Side-chain substitutions in a minibinder for a Granulibacter bethesdensis outer membrane protein

The target was an outer membrane protein from Granulibacter bethesdensis, or possibly one domain of it. Its site comprised a helical surface, several strand segments and a short stretch of loop.

Target sequence: MTTLVSSLRKRAHFYSVAALLPVVLAAQPALADKKPPQVMATGHCTMVMTPDQASTSVTVAASGNDVNAVLGDATKRFNAFLEAVKALNLPDVKLSGSGVSVAPEYDYDHGKRILRDYRAQGALHIVTTNIARLAEVAPLAAKNGIDEVGAIDPGISDTTWQAAIMECLPKAAADAKERAAAMASGVGMTIGAPLMISDHVINAPPHAPVPMMRTMAVAPDATAHVPVTELRRVLAVSASFALVDPHEKSGEGSKEGSKQDDD

Starting 88-residue binder: GAPDDRVDEALRQFRKDAQGVQFAAPDNIDSVEQIYRAHLEPGPDDTPAERRRLERVRARFDAFFARKAAGEGATVAEMLALIEEELR

Modelled complex:
């Protein structure tokens, strides 16, 4: 009769010891440094792209004491311009805006609100993939009595940005790892497993050296003779890695746990 | 028939402006709301009777514009009808 098996399970020596012990937990604390040694680094990947779209905004406004007159005037000019823009048939065009609205304008006199007049205004935001043809908007706006035309703002479509981000993610992560390893080396250590990885996009200036870069919005054939320039964003990956003393057992084995070579 | 008071004057000005919105841009209820708040604001020189009437009118018009915020189809024409009721 071998009570051994039952007795061993029941009297598992570890259980008896564990049941009695804060000490057993102390015996585990090679990991019980609640903050394992780690190195943190941030890696980067620069996304550099030629603009694949451009946008501009236009604003109509009218002021006066007669709501019908100011709203009617602004609405008429806005709608005529909107129809003229649609007639351009810009490729992949996106038009957005709030339409025309009217609001009172006030002054204050001794704490009393005094109605000064009414202001009607509307804005249209225009995006197209044909950057050169967006320059046609400015003369069309002038012809239709539009009060303000924004600068041509070169940009990158959301689809193109997302593709660039996905390409950059592994590169920025690899850069973070490389930086972490270099820092560990500077104190005689190596890196182990990653403990945390996160990413974010840094809104870099759209251009490198400022004086020349901002000027790329305008198509050469419009009214400005400025070259196309690149747009930049930076993807950052922050990561932390276990900080490993190479004089300990190396089977810390981020790569492989079975190989125990001493290098 | 009561004599015209400050609230009647404000309501007539609001009606004129709301009619202007209806003529020029009949879907522009948001502008009508801003104009309402401009014209029917309580004033320091309001008599007690004017203040009480203005409170009732504002409670009614605020409830109307709460329907707009809830997406319940408050129109400029409906606001004009309410203004006419208050001017009777």
């Amino acid at each position: 009769m071998t009570t051994l098996v039952s007795s061993l399970r029941k009297r598992a020596h570890f259980y008896s010891v564990a049941a009695l012990l804060p000490v057993v937990l102390a015996a585990q604390p090679a990991l019980a440094d609640k903050k394992p040694p780690q190195v943190m680094a941030t890696g980067h990947c620069t996304m550099v792209m030629t603009p694949d779209q451009a946008s501009t905004s236009v604003t109509v406004a009218a002021s006066g004491n007669d709501v019908n007159a100011v709203l009617g005037d602004a609405t008429k000019r806005f709608n005529a311009f909107l129809e003229a823009v649609k007639a351009l048939n810009l490729p992949d065009v996106k038009l957005s805006g709030s339409g025309v609205s009217v609001a009172p304008e006030y002054d204050y006199d001794h704490g009393k609100r005094i109605l000064r007049d009414y202001r009607a205004q509307g804005a249209l935001h225009i995006v197209t993939t044909n950057i050169a043809r967006l320059a046609e908007v400015a003369p069309l706006a002038a012809k239709n009595g539009i009060d303000e035309v924004g600068a041509i703002d070169p940009g990158i479509s959301d689809t193109t940005w997302q593709a660039a981000i996905m390409e950059c993610l592994p590169k920025a992560a690899a850069d973070a790892k490389e930086r972490a390893a270099a820092m560990a080396s500077g104190v005689g250590m190596t890196i182990g497993a990653p403990l945390m990885i996160s990413d974010h996009v840094i809104n870099a200036p759209p251009h490198a050296p400022v004086p020349m870069m901002r000027t790329m919005a305008v198509a050469p054939d419009a009214t400005a003779h400025v070259p196309v320039t690149e747009l930049r964003r930076v993807l950052a990956v922050s990561a932390s890695f276990a900080l490993v003393d190479p004089h300990e057992k190396s089977g810390e084995g981020s790569k492989e746990g079975s190989k125990q070579d001493d290098d | 028939g009561a004599p015209d008071d400050r609230v009647d004057e404000a309501l007539r000005q609001f009606r004129k402006d709301a009619q202007g919105v209806q003529f020029a841009a009949p879907d522009n209820i948001d502008s009508v709301e801003q104009i309402y708040r401009a014209h029917l604001e309580p004033g320091p020189d309001d008599t007690p009777a004017e203040r009480r009437r203005l409170e009732r009118v504002r409670a009614r018009f605020d409830a109307f514009f709460a329907r707009k915020a809830a997406g319940e189809g408050a129109t400029v024409a409906e606001m004009l009808a309410l203004i006419e009721e208050e001017l009777r």

All structures were modelled, and every statement about binding reflects a calculation on the predicted interface, not a measurement. Each trial was compared with the parent sequence, the best design up to that point. Substitutions refer to the binder.

(1) F14L with G43E came out far behind in the prediction. Neither F14, in helix 1, nor G43, in a loop, had held a steady target contact, so the interface did not explain why no reliable pose was found. A smaller side chain at 14 may have disturbed the binder's own packing.

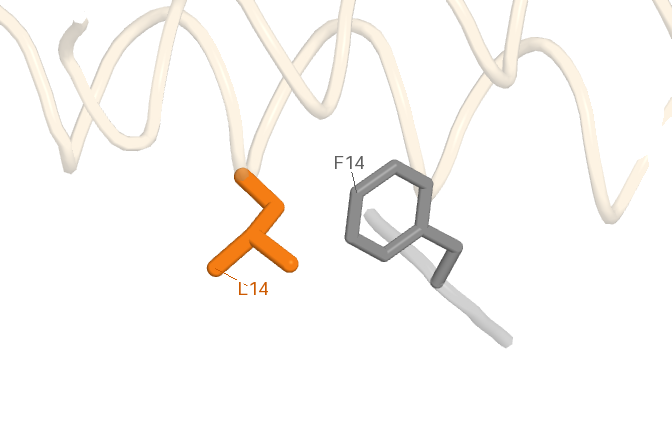
F14L overlaid on the parent pose, with no target residue close enough to draw; close-ups show old side chains in gray, new ones in orange and target residues in blue. These views use one predicted model apiece and draw its polar contacts as dashes; the description keeps to bonds found in a majority of the models.

(2) E41H with P44V was predicted to weaken binding greatly. Loop residue E41 had lain against target R113 and formed a salt bridge with it, while P44 had grazed target K112. The variant could not be placed with confidence. Histidine lacks glutamate's negative charge, and removing proline may have loosened the loop.

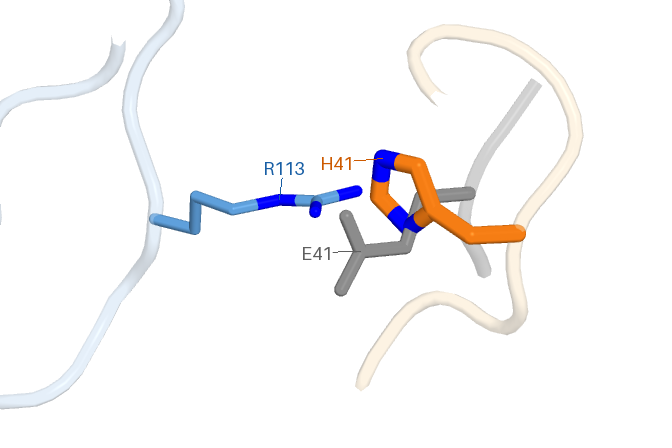
E41H beside target R113.

(3) Q34F with E41W underperformed badly in silico. Q34, in helix 2, had only brushed target V102, A103 and P104. The pair put a large ring beside that strand and replaced the acid facing target R113 with another; either might explain the uncertain pose.

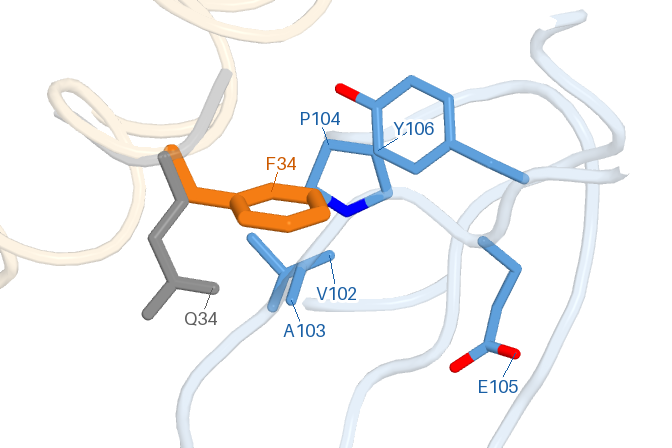
Q34F overlaid on the parent pose, with target V102, A103, P104, E105 and Y106.

(4) With D17N and R37H, computed binding fell sharply. D17, in helix 1, had packed against target V67 and Y118 and hydrogen-bonded to Y118, whereas R37, in helix 2, had scarcely reached target R113. Asparagine is similar in shape to aspartate but a weaker hydrogen-bond acceptor, which may have contributed to the loss of a dependable pose.

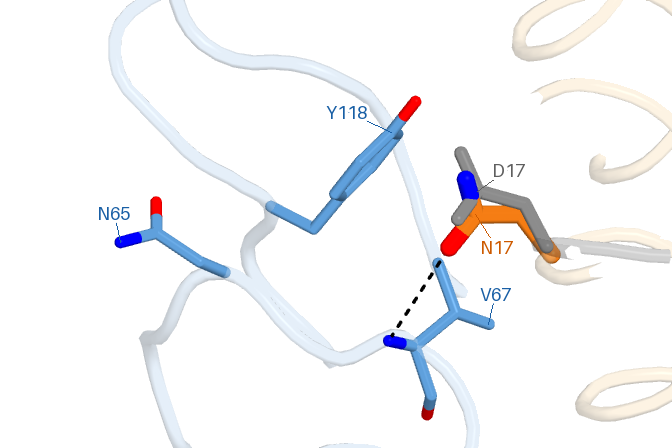
D17N with target N65, V67 and Y118.

(5) V21I with I35K was predicted to be severely damaging. V21, in helix 1, had rested on target L71, and I35, in helix 2, on target V67. No convincing complex emerged. Placing a charged lysine in this hydrophobic contact seemed the likelier cause, although the extra bulk at 21 was not tested alone.

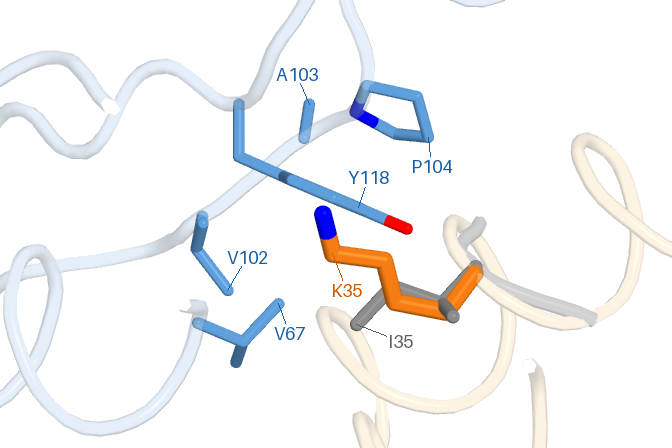
I35K overlaid on the parent pose, with target V67, V102, A103, P104 and Y118.

(6) F23M with N28Y fell far behind the parent sequence in the prediction. F23, in helix 1, had leaned on target N68, and loop residue N28 had hydrogen-bonded to the backbone of target V100. Tyrosine probably could not reproduce the short amide's geometry, but the unresolved pose left this open.

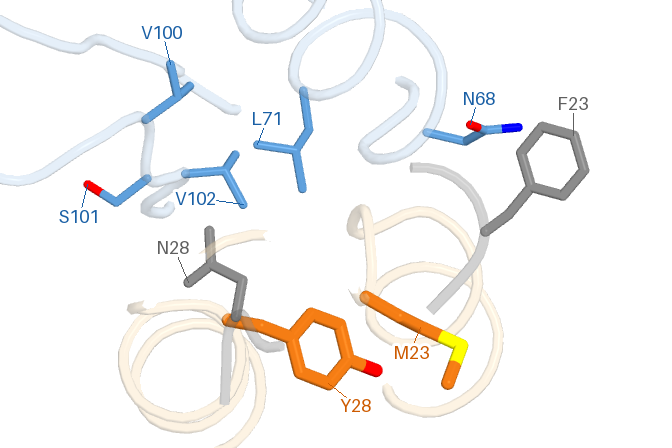
N28Y and F23M overlaid on the parent pose, with target N68, L71, V100, S101 and V102.

(7) For A24K with N28H, computed binding dropped steeply. A24, in helix 1, had set its methyl group against target L71, a surface poorly suited to a long, charged side chain. The amide that bonded to target V100 was also removed, and the model settled on no clear arrangement.

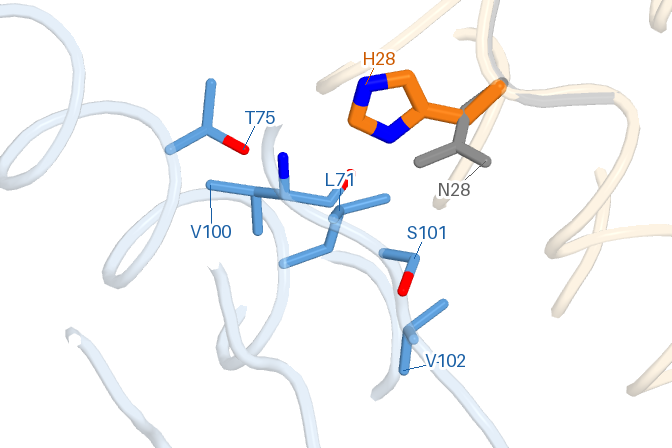
N28H overlaid on the parent pose, with target L71, T75, V100, S101 and V102.

(8) E41A with G43E came out ahead in the prediction and became the parent sequence. A41 made only glancing contact with target R113, but E43 now formed the salt bridge that E41 had supplied. The acid may have been better placed there. Because G43E had also appeared in trial 1, its effect evidently depended on the accompanying substitution, or was masked by it.

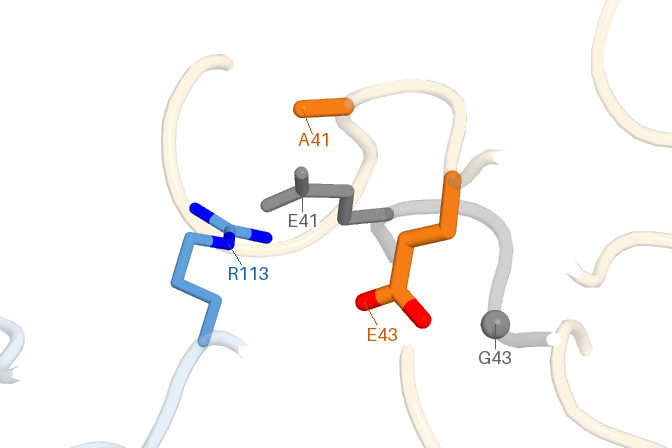
E41A and G43E beside target R113.

(9) G20F with A41F was predicted to weaken binding drastically. G20, in helix 1, had just touched target V67 and N68, probably leaving little room for a ring. A41 had similarly skimmed target R113. As with histidine and tryptophan at 41, no trustworthy pose resulted, though each ring had been paired with another substitution.

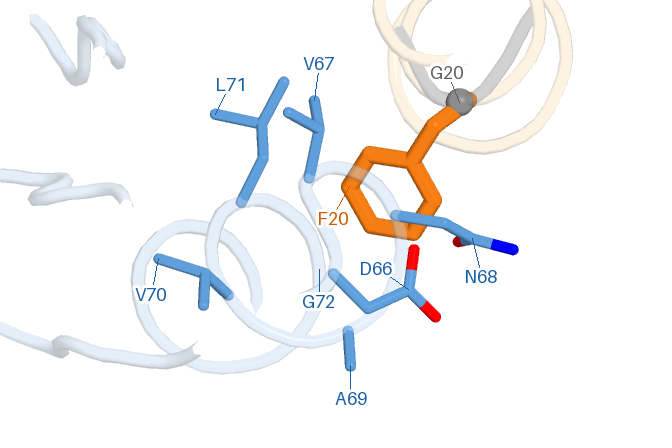
G20F overlaid on the parent pose, with target D66, V67, N68, A69, V70, L71 and G72.

(10) D17G with S31G underperformed by a wide margin in silico. It removed the side chain contacting target V67 and Y118, along with that of S31, in helix 2, which had packed on target V102 and hydrogen-bonded to its backbone. Glycine also tends to destabilize helices, another possible reason the pose became uncertain.

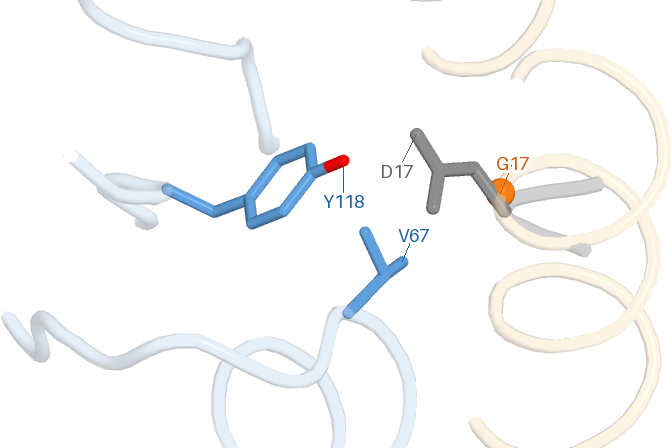
D17G overlaid on the parent pose, with target V67 and Y118.

(11) N28I with A38V was predicted to be highly damaging. Isoleucine's side chain could not replace the hydrogen bond to target V100. A38, in helix 2, had nestled against target P104 and Y106, with backbone hydrogen bonds to Y106 and R113. Branched valine may have crowded this close approach, and the variant had no well-defined placement.

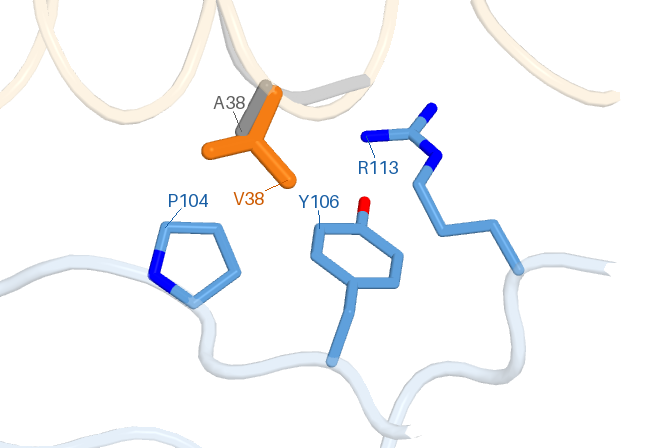
A38V overlaid on the parent pose, with target P104, Y106 and R113.

(12) F23W with S31R sent computed binding far down. Tryptophan enlarged the ring beside target N68, and arginine replaced the small serine at the backbone of target V102. No credible pose remained. Together with trial 10, this suggested, without proving, that position 31 needed a compact polar side chain.

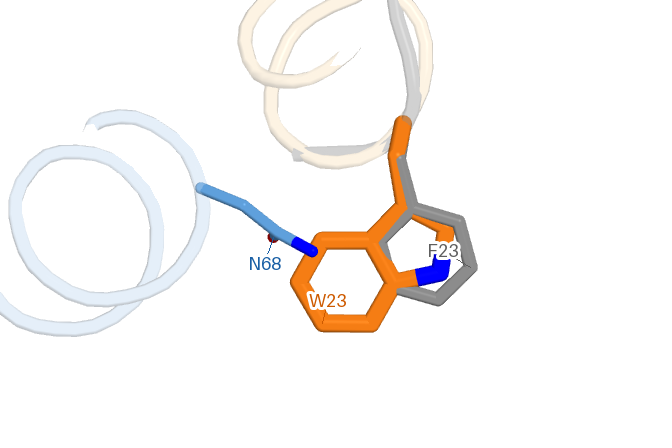
F23W overlaid on the parent pose, beside target N68.

(13) F23E with D46W outperformed the parent sequence in silico, and both were carried forward. E23 hydrogen-bonded to target N68, where phenylalanine had only packed; a carboxylate is a natural partner for an amide. Loop position 46 had no lasting target contact before or after, and binder I35 lost its packing on target V67. The new bond was a plausible, but not isolated, source of the gain.

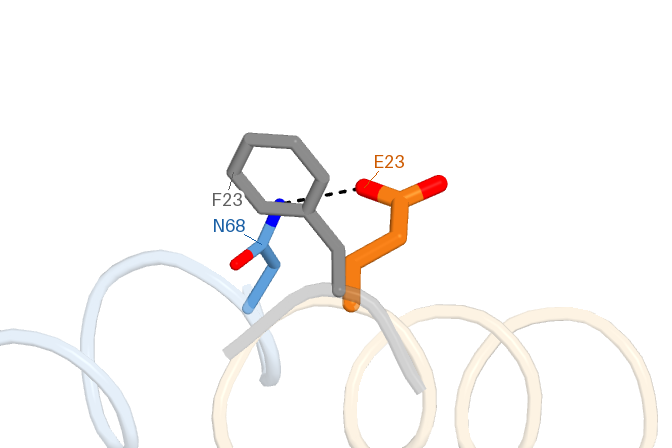
F23E beside target N68.

(14) Q34N with A49E was predicted to strengthen binding and gave the next parent sequence. Q34 had lightly touched target S101, V102 and A103. The shorter N34 hydrogen-bonded to the V102 backbone and packed on A103, apparently matching the distance to the strand better. Binder I35 regained its contact with target V67, while position 49, in helix 3, remained without a steady contact.

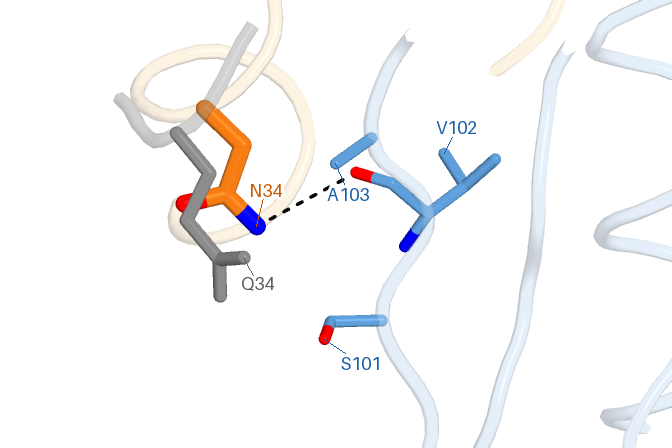
Q34N with target S101, V102 and A103.

(15) N34S with E49A came out behind in the prediction and was not kept. S34 lost the backbone hydrogen bond and merely grazed target V102, A103 and P104, although binder A38 gained packing on target Y106. Serine was probably too short, but the simultaneous reversion at 49, which contacted the target in neither form, could also have mattered.

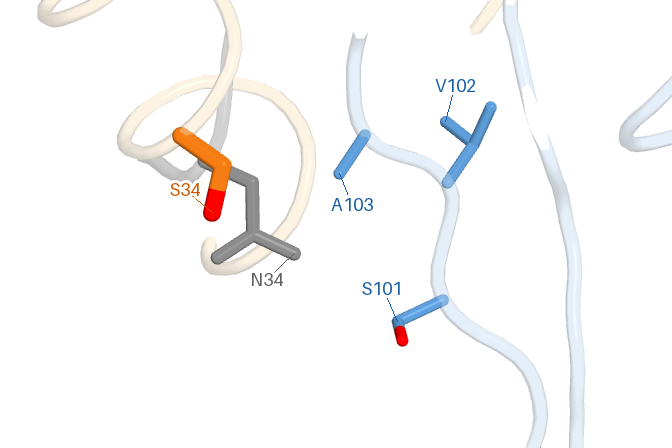
N34S with target S101, V102 and A103.

The best design came from trial 14 and carried F23E, Q34N, E41A, G43E, D46W and A49E. It came out far ahead of the start in the prediction, with a confidently modelled interface.

Final sequence: GAPDDRVDEALRQFRKDAQGVQEAAPDNIDSVENIYRAHLAPEPDWTPEERRRLERVRARFDAFFARKAAGEGATVAEMLALIEEELR

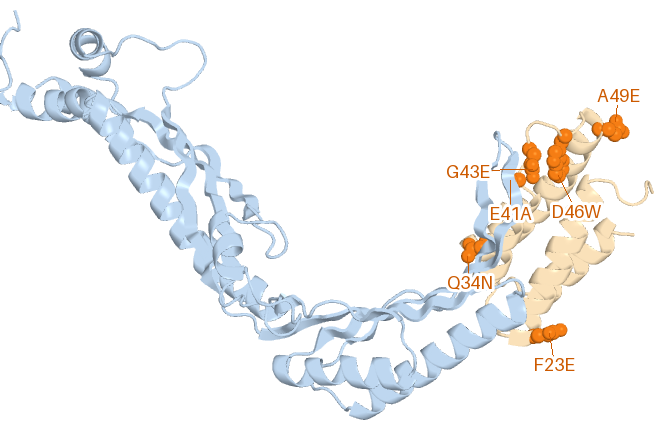
The final complex, with the target in pale blue, the binder in pale orange and side chains differing from the start as orange spheres.

The predictions favored compact nonpolar side chains at binder V21, A24 and A25 against target L71, I35 against target V67 and P104, and a small A38 against P104. Along the target backbone they favored short polar groups: N28 for V100, and S31 and N34 for V102. Binder Q13, D17 and H39 hydrogen-bonded to target Y118, with H39 also bonding to Y106 and packing on P104 and L115, while binder E23 suited target N68. An acid near target R113 accompanied one gain, but that salt bridge was not among the final contacts.

Although substitutions were only tested in pairs, the predictions argued against lysine on the hydrophobic patch, added bulk at binder positions 20, 38 and 41, and replacement of D17, N28 or S31.